The target is the signal transduction histidine kinase dimerisation/phosphoacceptor domain-containing protein from unclassified candidate division KSB1.

Target sequence: MKNGWDKPMNEKELKNSIEIFAHKIKNPVHSAIINLDVLKMKLQKQKVDQKMLKHVEIAVAEVERINRIVQSYFDYLNLTDKERSKKKLDKLLS

Starting minibinder: MSERNLRILNKLFKLLKEAYEADEDELDDIKEKVKDVVEKNIDDKEIKSKMEKAEKRIDKIEKTVEDEFIKAFLVQVILFTAILDIMMKLMQQ

Here is the predicted structure of the unmutated complex.
């Protein structure tokens, strides 16, 4: 008996599934950034070892990079829809 | 998008979700699977460079960070980010 959960998705299903996943992680990513920034400020105030502060700074930068990529994904999805509508209109007029 | 890119994206998305939920002991296996997908299916030089850069960053973290919790967290975030970044680049093609 084959489980249908693992079947490859078509383009529309894949884009929808990625969008759902991106929305699922958006708030945890923002929360991680906020909490890491608070941790960084506390470590700076305590004048702790620079090695520890550097690790936190790396973590902040990587989580912020995730956030930027997620935003770029949503921007791309909106642009692709507009580009598709424009190409359909251009084909009709030509 | 091409049927080839769609197939590759399906594989990468599965690995992305695995990386997001991974335990520390699963991360190396997921990394190797991503590397295999990229090396065998993708000719794009920029995408290959993104994978190589991620591997170098992971190697550096594993060699220089002593705290096991911080190490695992950074490796997981770097791997997850690399997969997502590669997927975005592939989707734009």
């Amino acid at each position: 008996m084959k489980n249908g959960w693992d079947k490859p998705m078509n383009e529309k299903e894949l884009k929808n599934s990625i969008e759902i996943f991106a929305h699922k992680i958006k708030n945890p990513v923002h929360s991680a950034i906020i909490n890491l920034d608070v941790l960084k400020m506390k470590l700076q105030k305590q004048k702790v070892d620079q090695k520890m502060l550097k690790h936190v700074e790396i973590a902040v930068a990587e989580v912020e990079r995730i956030n930027r990529i997620v935003q770029s994904y949503f921007d791309y999805l909106n642009l692709t829809d507009k580009e598709r509508s424009k190409k359909k209109l251009d084909k009709l007029l030509s | 998008m091409s049927e080839r890119n769609l197939r590759i994206l399906n594989k990468l998305f599965k690995l992305l979700k695995e990386a997001y939920e991974a335990d520390e002991d699963e991360l190396d296996d997921i990394k190797e699977k991503v590397k295999d997908v990229v090396e065998k299916n993708i000719d794009d030089k920029e995408i290959k460079s993104k994978m190589e850069k991620a591997e170098k960053r992971i190697d550096k973290i594993e060699k220089t960070v002593e705290d096991e919790f911080i190490k695992a967290f950074l490796v997981q975030v770097i791997l997850f980010t690399a997969i997502l970044d590669i997927m975005m680049k592939l989707m734009q093609q």

All structures and binding outcomes here are computed predictions, and none comes from an assay.

## Candidate 1

K14A+F73A+F80H ranks lower than the starting design. In the binder's fourth helix, Phe80 covers the target's Phe21, Ile25 and Ile66, whereas the more polar histidine only grazes Ile66. Ala73 loses the target's Ala59, position 14 has little contact to lose, and the pose shifts. Reduced hydrophobic burial is a likely cause.

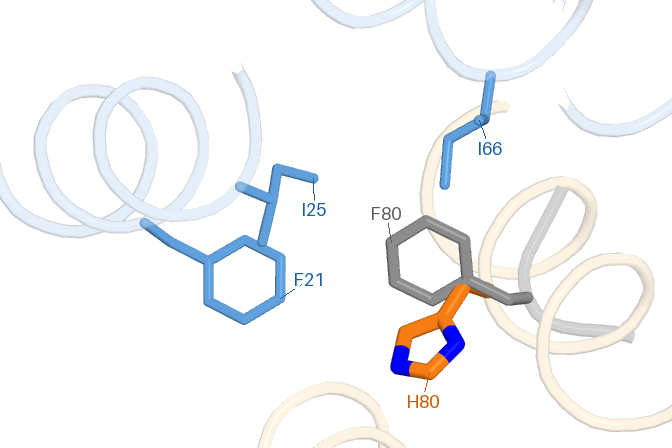
F80H beside target Phe21, Ile25 and Ile66, with the old side chain gray, the new one orange and the target's residues blue. Only one of the repeated predictions is pictured each time, with dashes for its possible hydrogen bonds; the text follows the consensus of the predictions, so the two can differ.

## Candidate 2

Y20M+R57P+L74A underperforms badly in silico, and no reliable complex emerges. The substitutions remove the binder's Tyr20 ring from target Phe21 and Ile25, its Arg57 salt bridge to Glu62, and its Leu74 from Ile58 and Ala59. Proline may also disrupt the binder's third helix.

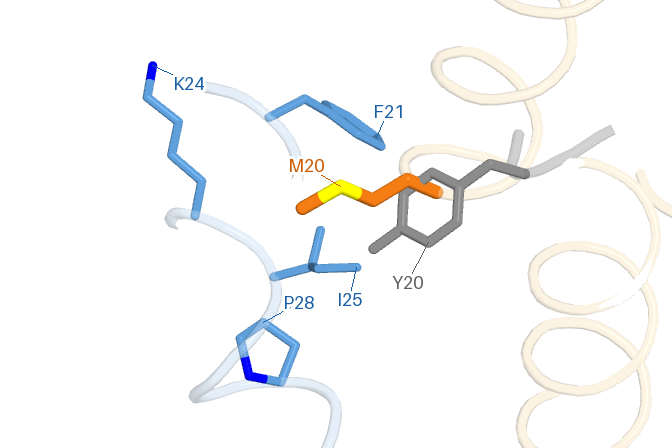
Y20M near target Phe21, Lys24, Ile25 and Pro28.

## Candidate 3

L6T+T81D ranks far lower, with its placement uncertain. In the starting design, binder Leu6 lies against target Asn10, Glu11 and Leu14, and binder Thr81 against Arg65 and Ile66. Threonine offers less nonpolar surface than leucine, and aspartate could be repelled by the target's nearby Glu62.

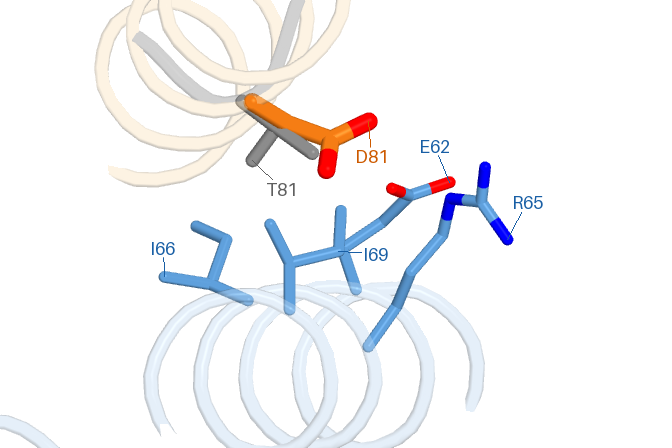
T81D among target Glu62, Arg65, Ile66 and Ile69.

## Candidate 4

T81L+K89V also ranks far lower and has no dependable pose. Binder Lys89 makes no lasting target contact, so suspicion falls on replacing Thr81 beside target Arg65 and Ile66, though the contacts do not explain the drop.

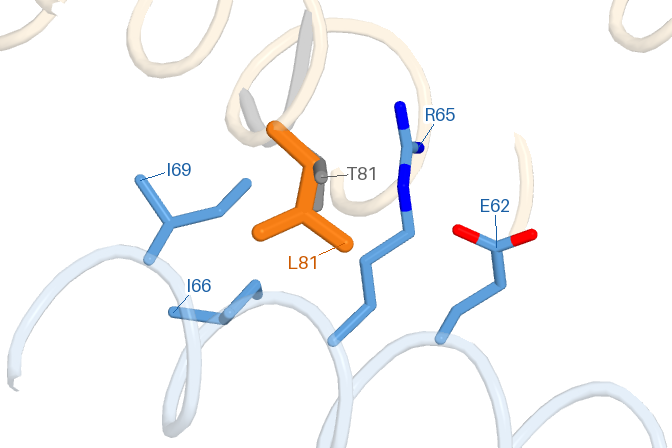
T81L laid onto the earlier design's pose, with target Glu62, Arg65, Ile66 and Ile69.

## Candidate 5

L16Y+Y20V+M91Y underperforms by a wide margin in silico, leaving the binding mode unresolved. Binder Leu16 and Tyr20 normally share target Phe21, while binder Met91 meets Ile18, Tyr73 and Tyr76. Valine may be too short to replace the ring, and the new tyrosines may crowd their sites.

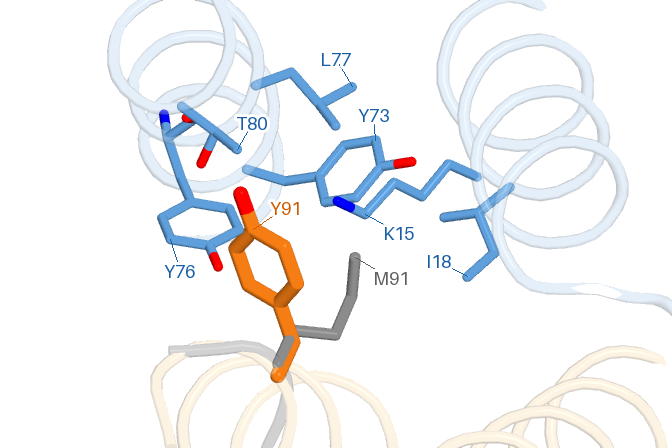
M91Y laid onto the earlier design's pose, near target Ile18, Tyr73 and Tyr76.

## Candidate 6

T81N+M88F ranks higher and becomes the working design. Binder Asn81 trades threonine's contacts for hydrogen bonds to the side chain and backbone of target Glu62, and also touches Ile69. Where binder Met88 meets only target Tyr73, phenylalanine adds Ile18, Ile69 and Val70. Either the polar pairing or the broader hydrophobic coverage could account for the gain.

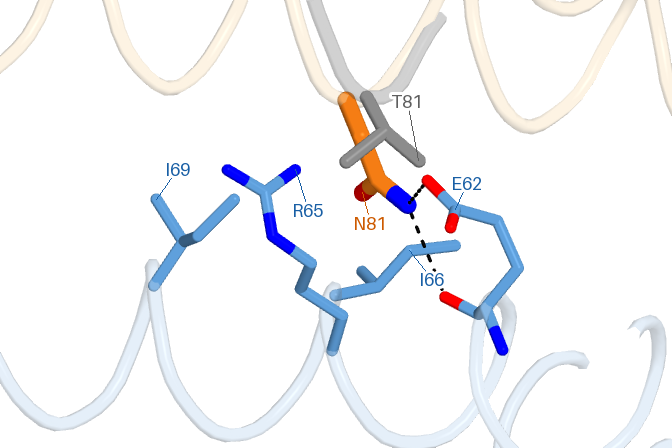
T81N with target Glu62, Arg65, Ile66 and Ile69.

## Candidate 7

F88K+M91Y ranks far below the working design. Binder Lys88 keeps target Tyr73 and hydrogen bonds to Ser72, but gives up Ile18, Ile69 and Val70. Binder Tyr91 exchanges target Ile18 for Lys15. A hydrogen bond seems poor compensation for uncovering this nonpolar patch.

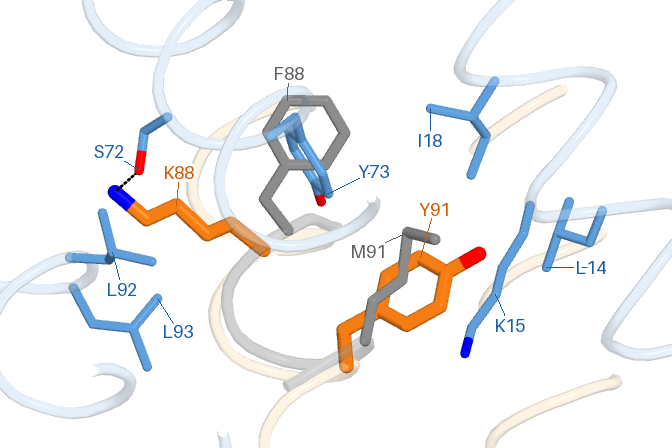
F88K+M91Y near target Lys15, Ile18, Ser72 and Tyr73.

## Candidate 8

V65I+N81R underperforms in silico. The binder's loop residue 65 touches target His55 as before. Binder Arg81 replaces asparagine's hydrogen bonds with a salt bridge to target Glu62, but brings positive charge close to target Arg65. That repulsion, and lost contacts with the target's Ala59 and Val63, may outweigh the bridge.

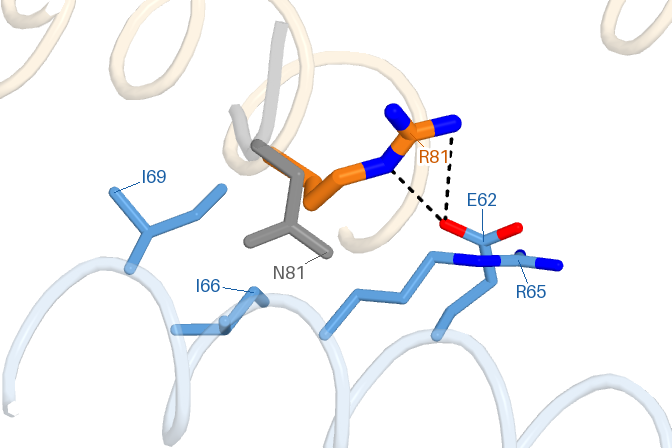
N81R with target Glu62, Arg65, Ile66 and Ile69.

## Candidate 9

L6V+F13Y+F73T ranks much lower, without a trustworthy pose. Binder Phe13 sits among target Met9, Leu14, Ser17, Ile18 and Phe21, where an added hydroxyl may not fit. The smaller residues at binder positions 6 and 73 would also offer less surface to target Leu14 and Ala59, respectively.

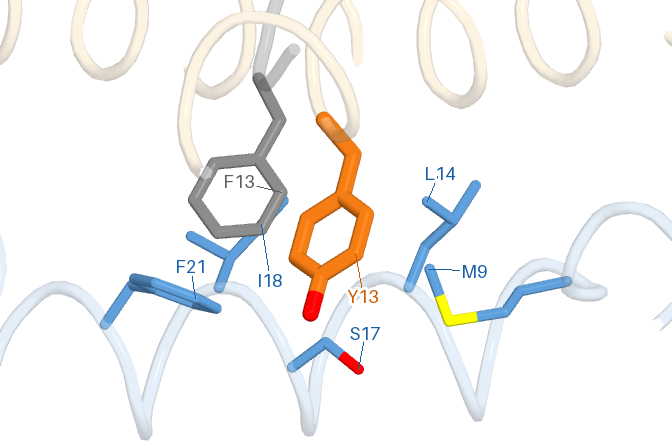
F13Y among target Met9, Leu14, Ser17, Ile18 and Phe21.

## Candidate 10

L6M+V65M+F88N underperforms sharply in silico and does not dock convincingly. The methionines keep nonpolar character at binder positions facing target Leu14 and His55. Asparagine is the more drastic change, putting a small amide where binder Phe88 covers target Ile18, Ile69, Val70 and Tyr73.

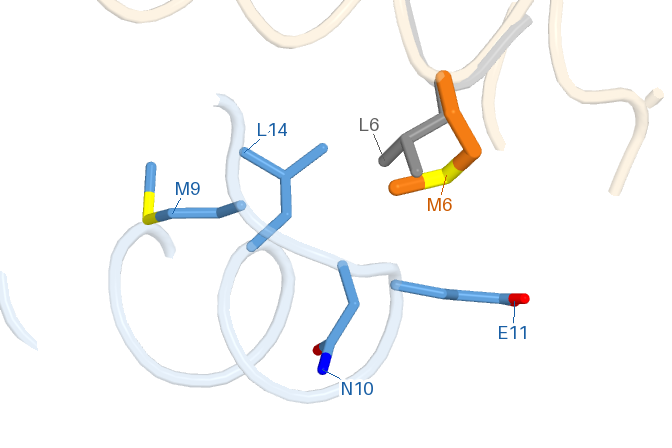
L6M near target Met9, Asn10, Glu11 and Leu14.

## Candidate 11

I70T+V77I+F80M ranks lower. Binder Ile77 adds target Ile66, but binder Thr70 lets go of Met52 and His55. Binder Met80 loses target Ile25 and only brushes Phe21 and Ile66. Together with the earlier histidine, this suggests that the patch prefers phenylalanine's broad nonpolar ring.

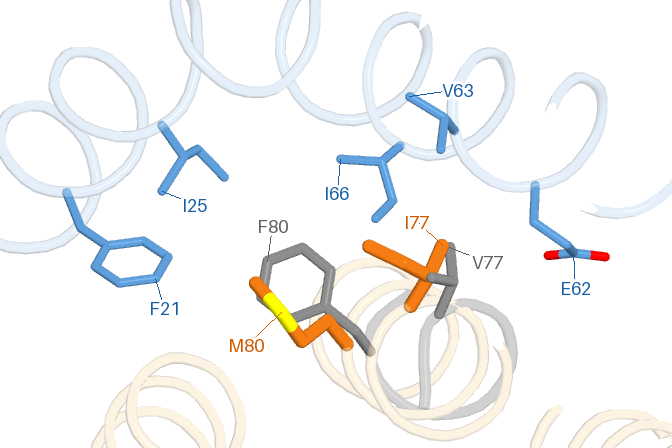
V77I+F80M with target Phe21, Ile25, Glu62, Val63 and Ile66.

## Candidate 12

F13H+K14F+F88L outperforms the working design in silico and replaces it. Binder His13 keeps most of phenylalanine's neighbours, losing target Met9 but hydrogen bonding to Ser17. Binder Phe14 has no stable target contact, and Leu88 covers less than phenylalanine, meeting target Ser72 and Tyr73. Elsewhere, binder Leu84 gains target Tyr73 and binder Glu21 forms a salt bridge with Lys24, so the benefit may be partly indirect.

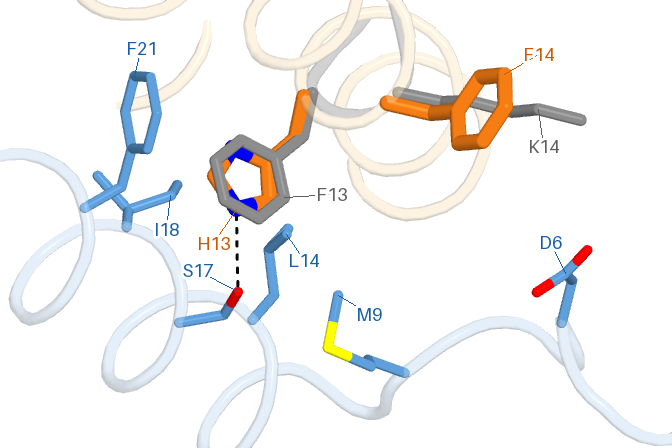
F13H+K14F near target Asp6, Met9, Leu14, Ser17, Ile18 and Phe21.

## Candidate 13

N10Q+L84M ranks higher, and both substitutions are carried forward. Binder Gln10 keeps asparagine's hydrogen bond to the target's Met9 backbone, adds one to the Lys7 backbone and reaches Leu14. Binder Met84 retains target Ile69 and Tyr73 while trading Ile66 for Ile25 and Val70. Longer, flexible side chains appear to suit both sites.

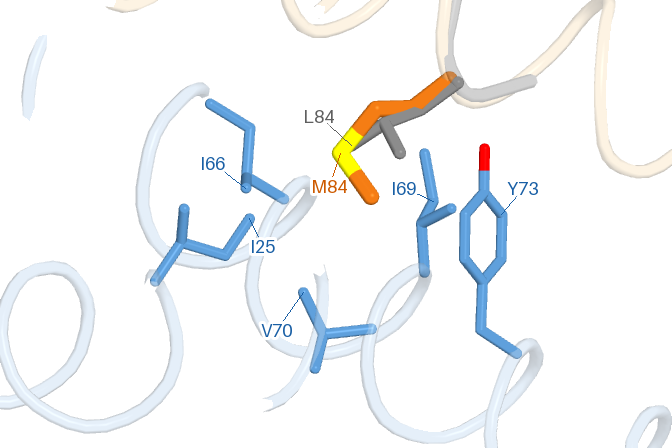
L84M with target Ile25, Ile66, Ile69, Val70 and Tyr73.

## Candidate 14

L6Y+D85S underperforms in silico. Binder Tyr6 hydrogen bonds to target Glu11 but loses leucine's contact with Leu14, and binder Met1 loses its backbone hydrogen bond to that glutamate. Binder Ser85 gives up aspartate's salt bridge to target Arg65 and most of its contact with Ile69.

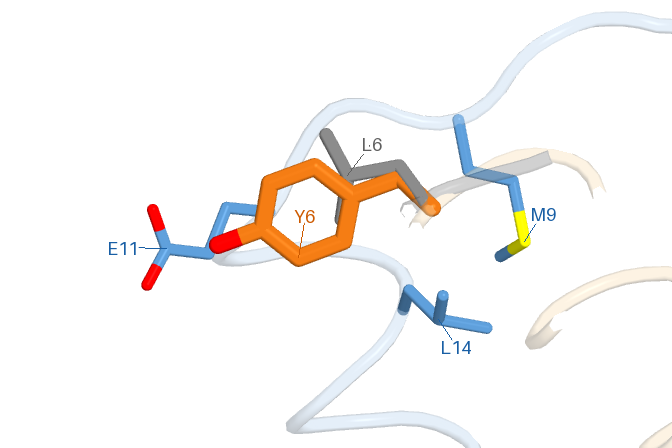
L6Y beside target Met9, Glu11 and Leu14.

## Candidate 15

E21M+D85N ranks about level with the working design, which stays. The binder loses its salt bridges from Glu21 to target Lys24 and from Asp85 to target Arg65. Such pairs may add little because water competes for them. This points to Tyr6 as the likelier problem in the previous candidate.

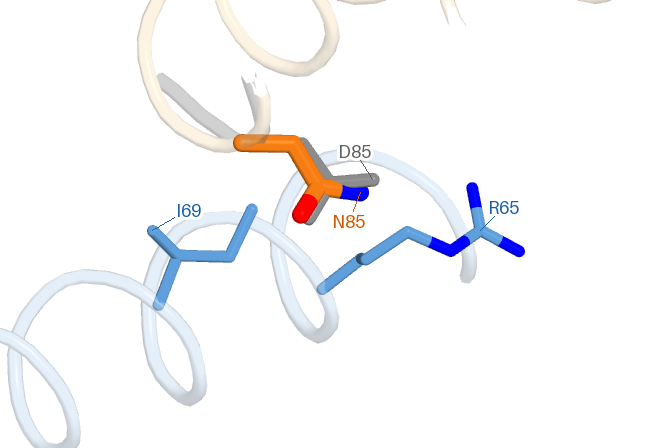
D85N near target Arg65 and Ile69.

## Candidate 16

E21D+I78V+L88E ranks far lower. The shorter binder Asp21 hardly reaches target Lys24, while binder Val78 still meets Glu62. Binder Glu88 hydrogen bonds to target Ser72 but places a charge against Ile69 and Tyr73. Since the Lys24 bridge appears dispensable, that charge is the leading suspect.

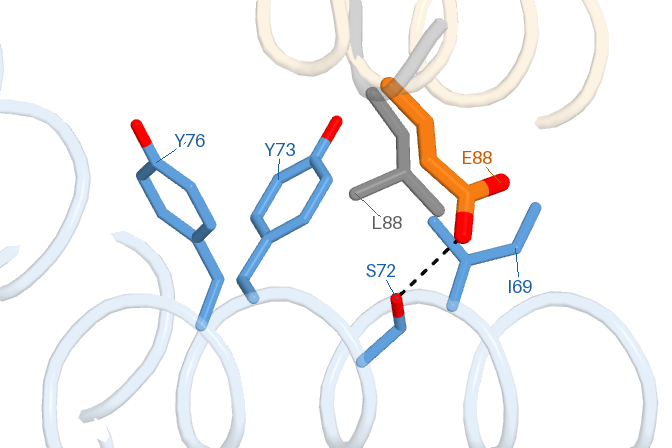
L88E with target Ile69, Ser72, Tyr73 and Tyr76.

## Candidate 17

R7K+H13F+V77L performs about the same in silico and is not kept. Binder Lys7 loses arginine's contacts with target Pro8 and Met9, and Phe13 drops the hydrogen bond to target Ser17. Binder Leu77 extends beyond target Glu62 to Ala59 and Val63. Gains and losses may cancel, or all may be small.

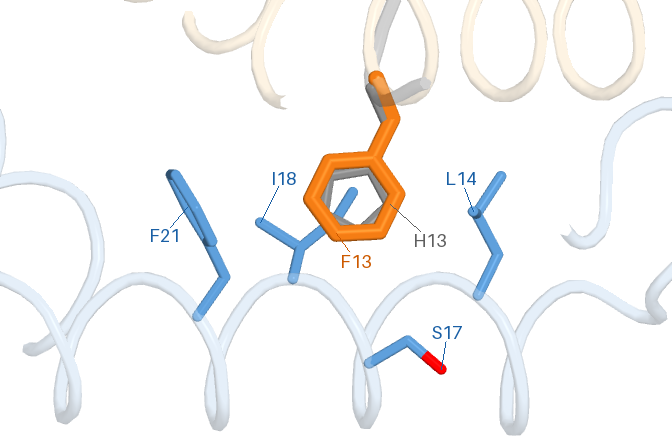
H13F among target Leu14, Ser17, Ile18 and Phe21.

## Candidate 18

L9D+L88W underperforms heavily in silico. Binder Leu9 rests against target Leu14 and Ile18, a nonpolar surface that aspartate largely abandons. Binder Trp88 adds target Tyr76, but binder Met91 loses its hydrogen bond to that tyrosine and Gln92 loses touch with it. The bulky ring may be displacing its neighbours.

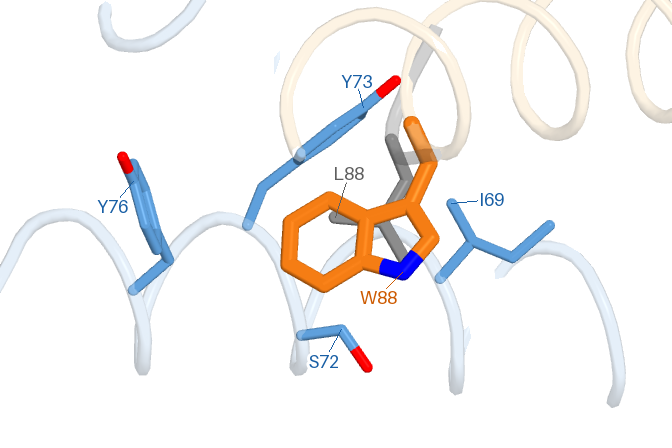
L88W with target Ile69, Ser72, Tyr73 and Tyr76.

## Candidate 19

V77L+N81Y+Q92V ranks higher and becomes the working design. Binder Leu77 adds target Ala59, Val63 and Ile66 to valine's Glu62 contact. Binder Tyr81 gives up the hydrogen bonds to target Glu62 and lies across Arg65, Ile66 and Ile69, while Val92 keeps Tyr76. The binder's Asp85 salt bridge disappears, so wider packing probably explains the gain.

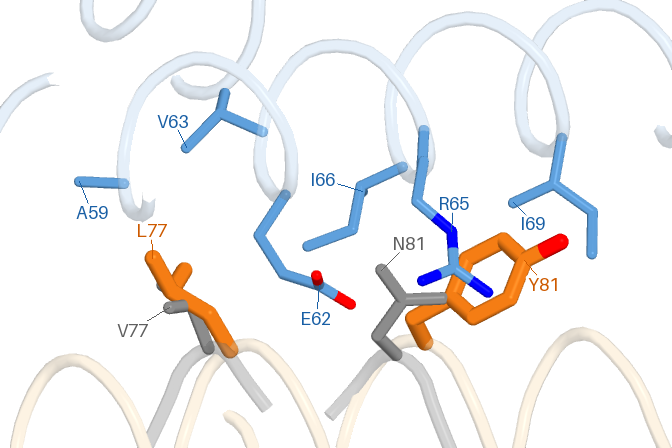
V77L+N81Y with target Ala59, Glu62, Val63, Arg65, Ile66 and Ile69.

## What the predictions favor

Candidate 19 is the best overall. It carries N10Q+F13H+K14F+V77L+T81Y+L84M+M88L+Q92V, ranks far higher than the start and has a confidently predicted interface.

Final sequence: MSERNLRILQKLHFLLKEAYEADEDELDDIKEKVKDVVEKNIDDKEIKSKMEKAEKRIDKIEKTVEDEFIKAFLVQLILFYAIMDIMLKLMVQ

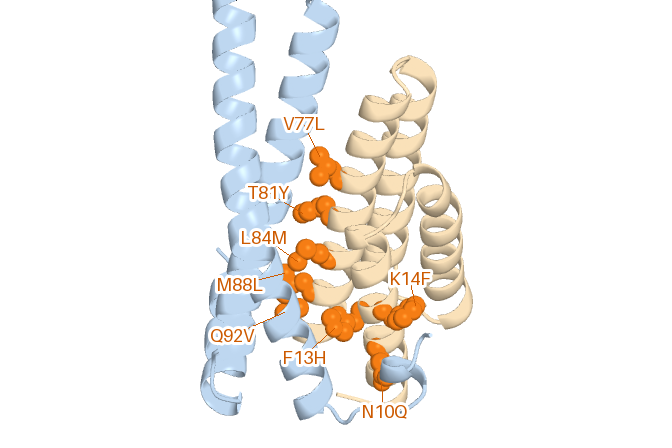
The final complex, with the target pale blue, the binder pale orange and side chains that differ from the start as orange spheres.

The predictions favor a mostly hydrophobic interface carried by the binder's first and fourth helices, although every candidate combines substitutions, so individual preferences remain inferences. In the first helix, they favor leucines at 6 and 9 against target Leu14, glutamine at 10 to hydrogen bond with the target's loop backbone, histidine or phenylalanine at 13, and Leu16 and Tyr20 against target Phe21.

In the fourth helix, they favor nonpolar residues at 70, 74 and 77 along the target's Met52 to Ile66 stretch, and phenylalanine at 80 over target Phe21, Ile25 and Ile66. Methionine suits 84 and 91, and leucine or phenylalanine suits 88, all near target Tyr73. Position 81 is selective: tyrosine and asparagine appear in higher-ranking candidates, and aspartate, leucine and arginine in lower-ranking ones.

The changes to avoid are charged or polar residues at binder positions 9 and 88, and probably tryptophan at 88 or tyrosine at 91. The salt bridges from binder positions 21 and 85 appear optional, and a new hydrogen bond seldom makes up for lost hydrophobic contact.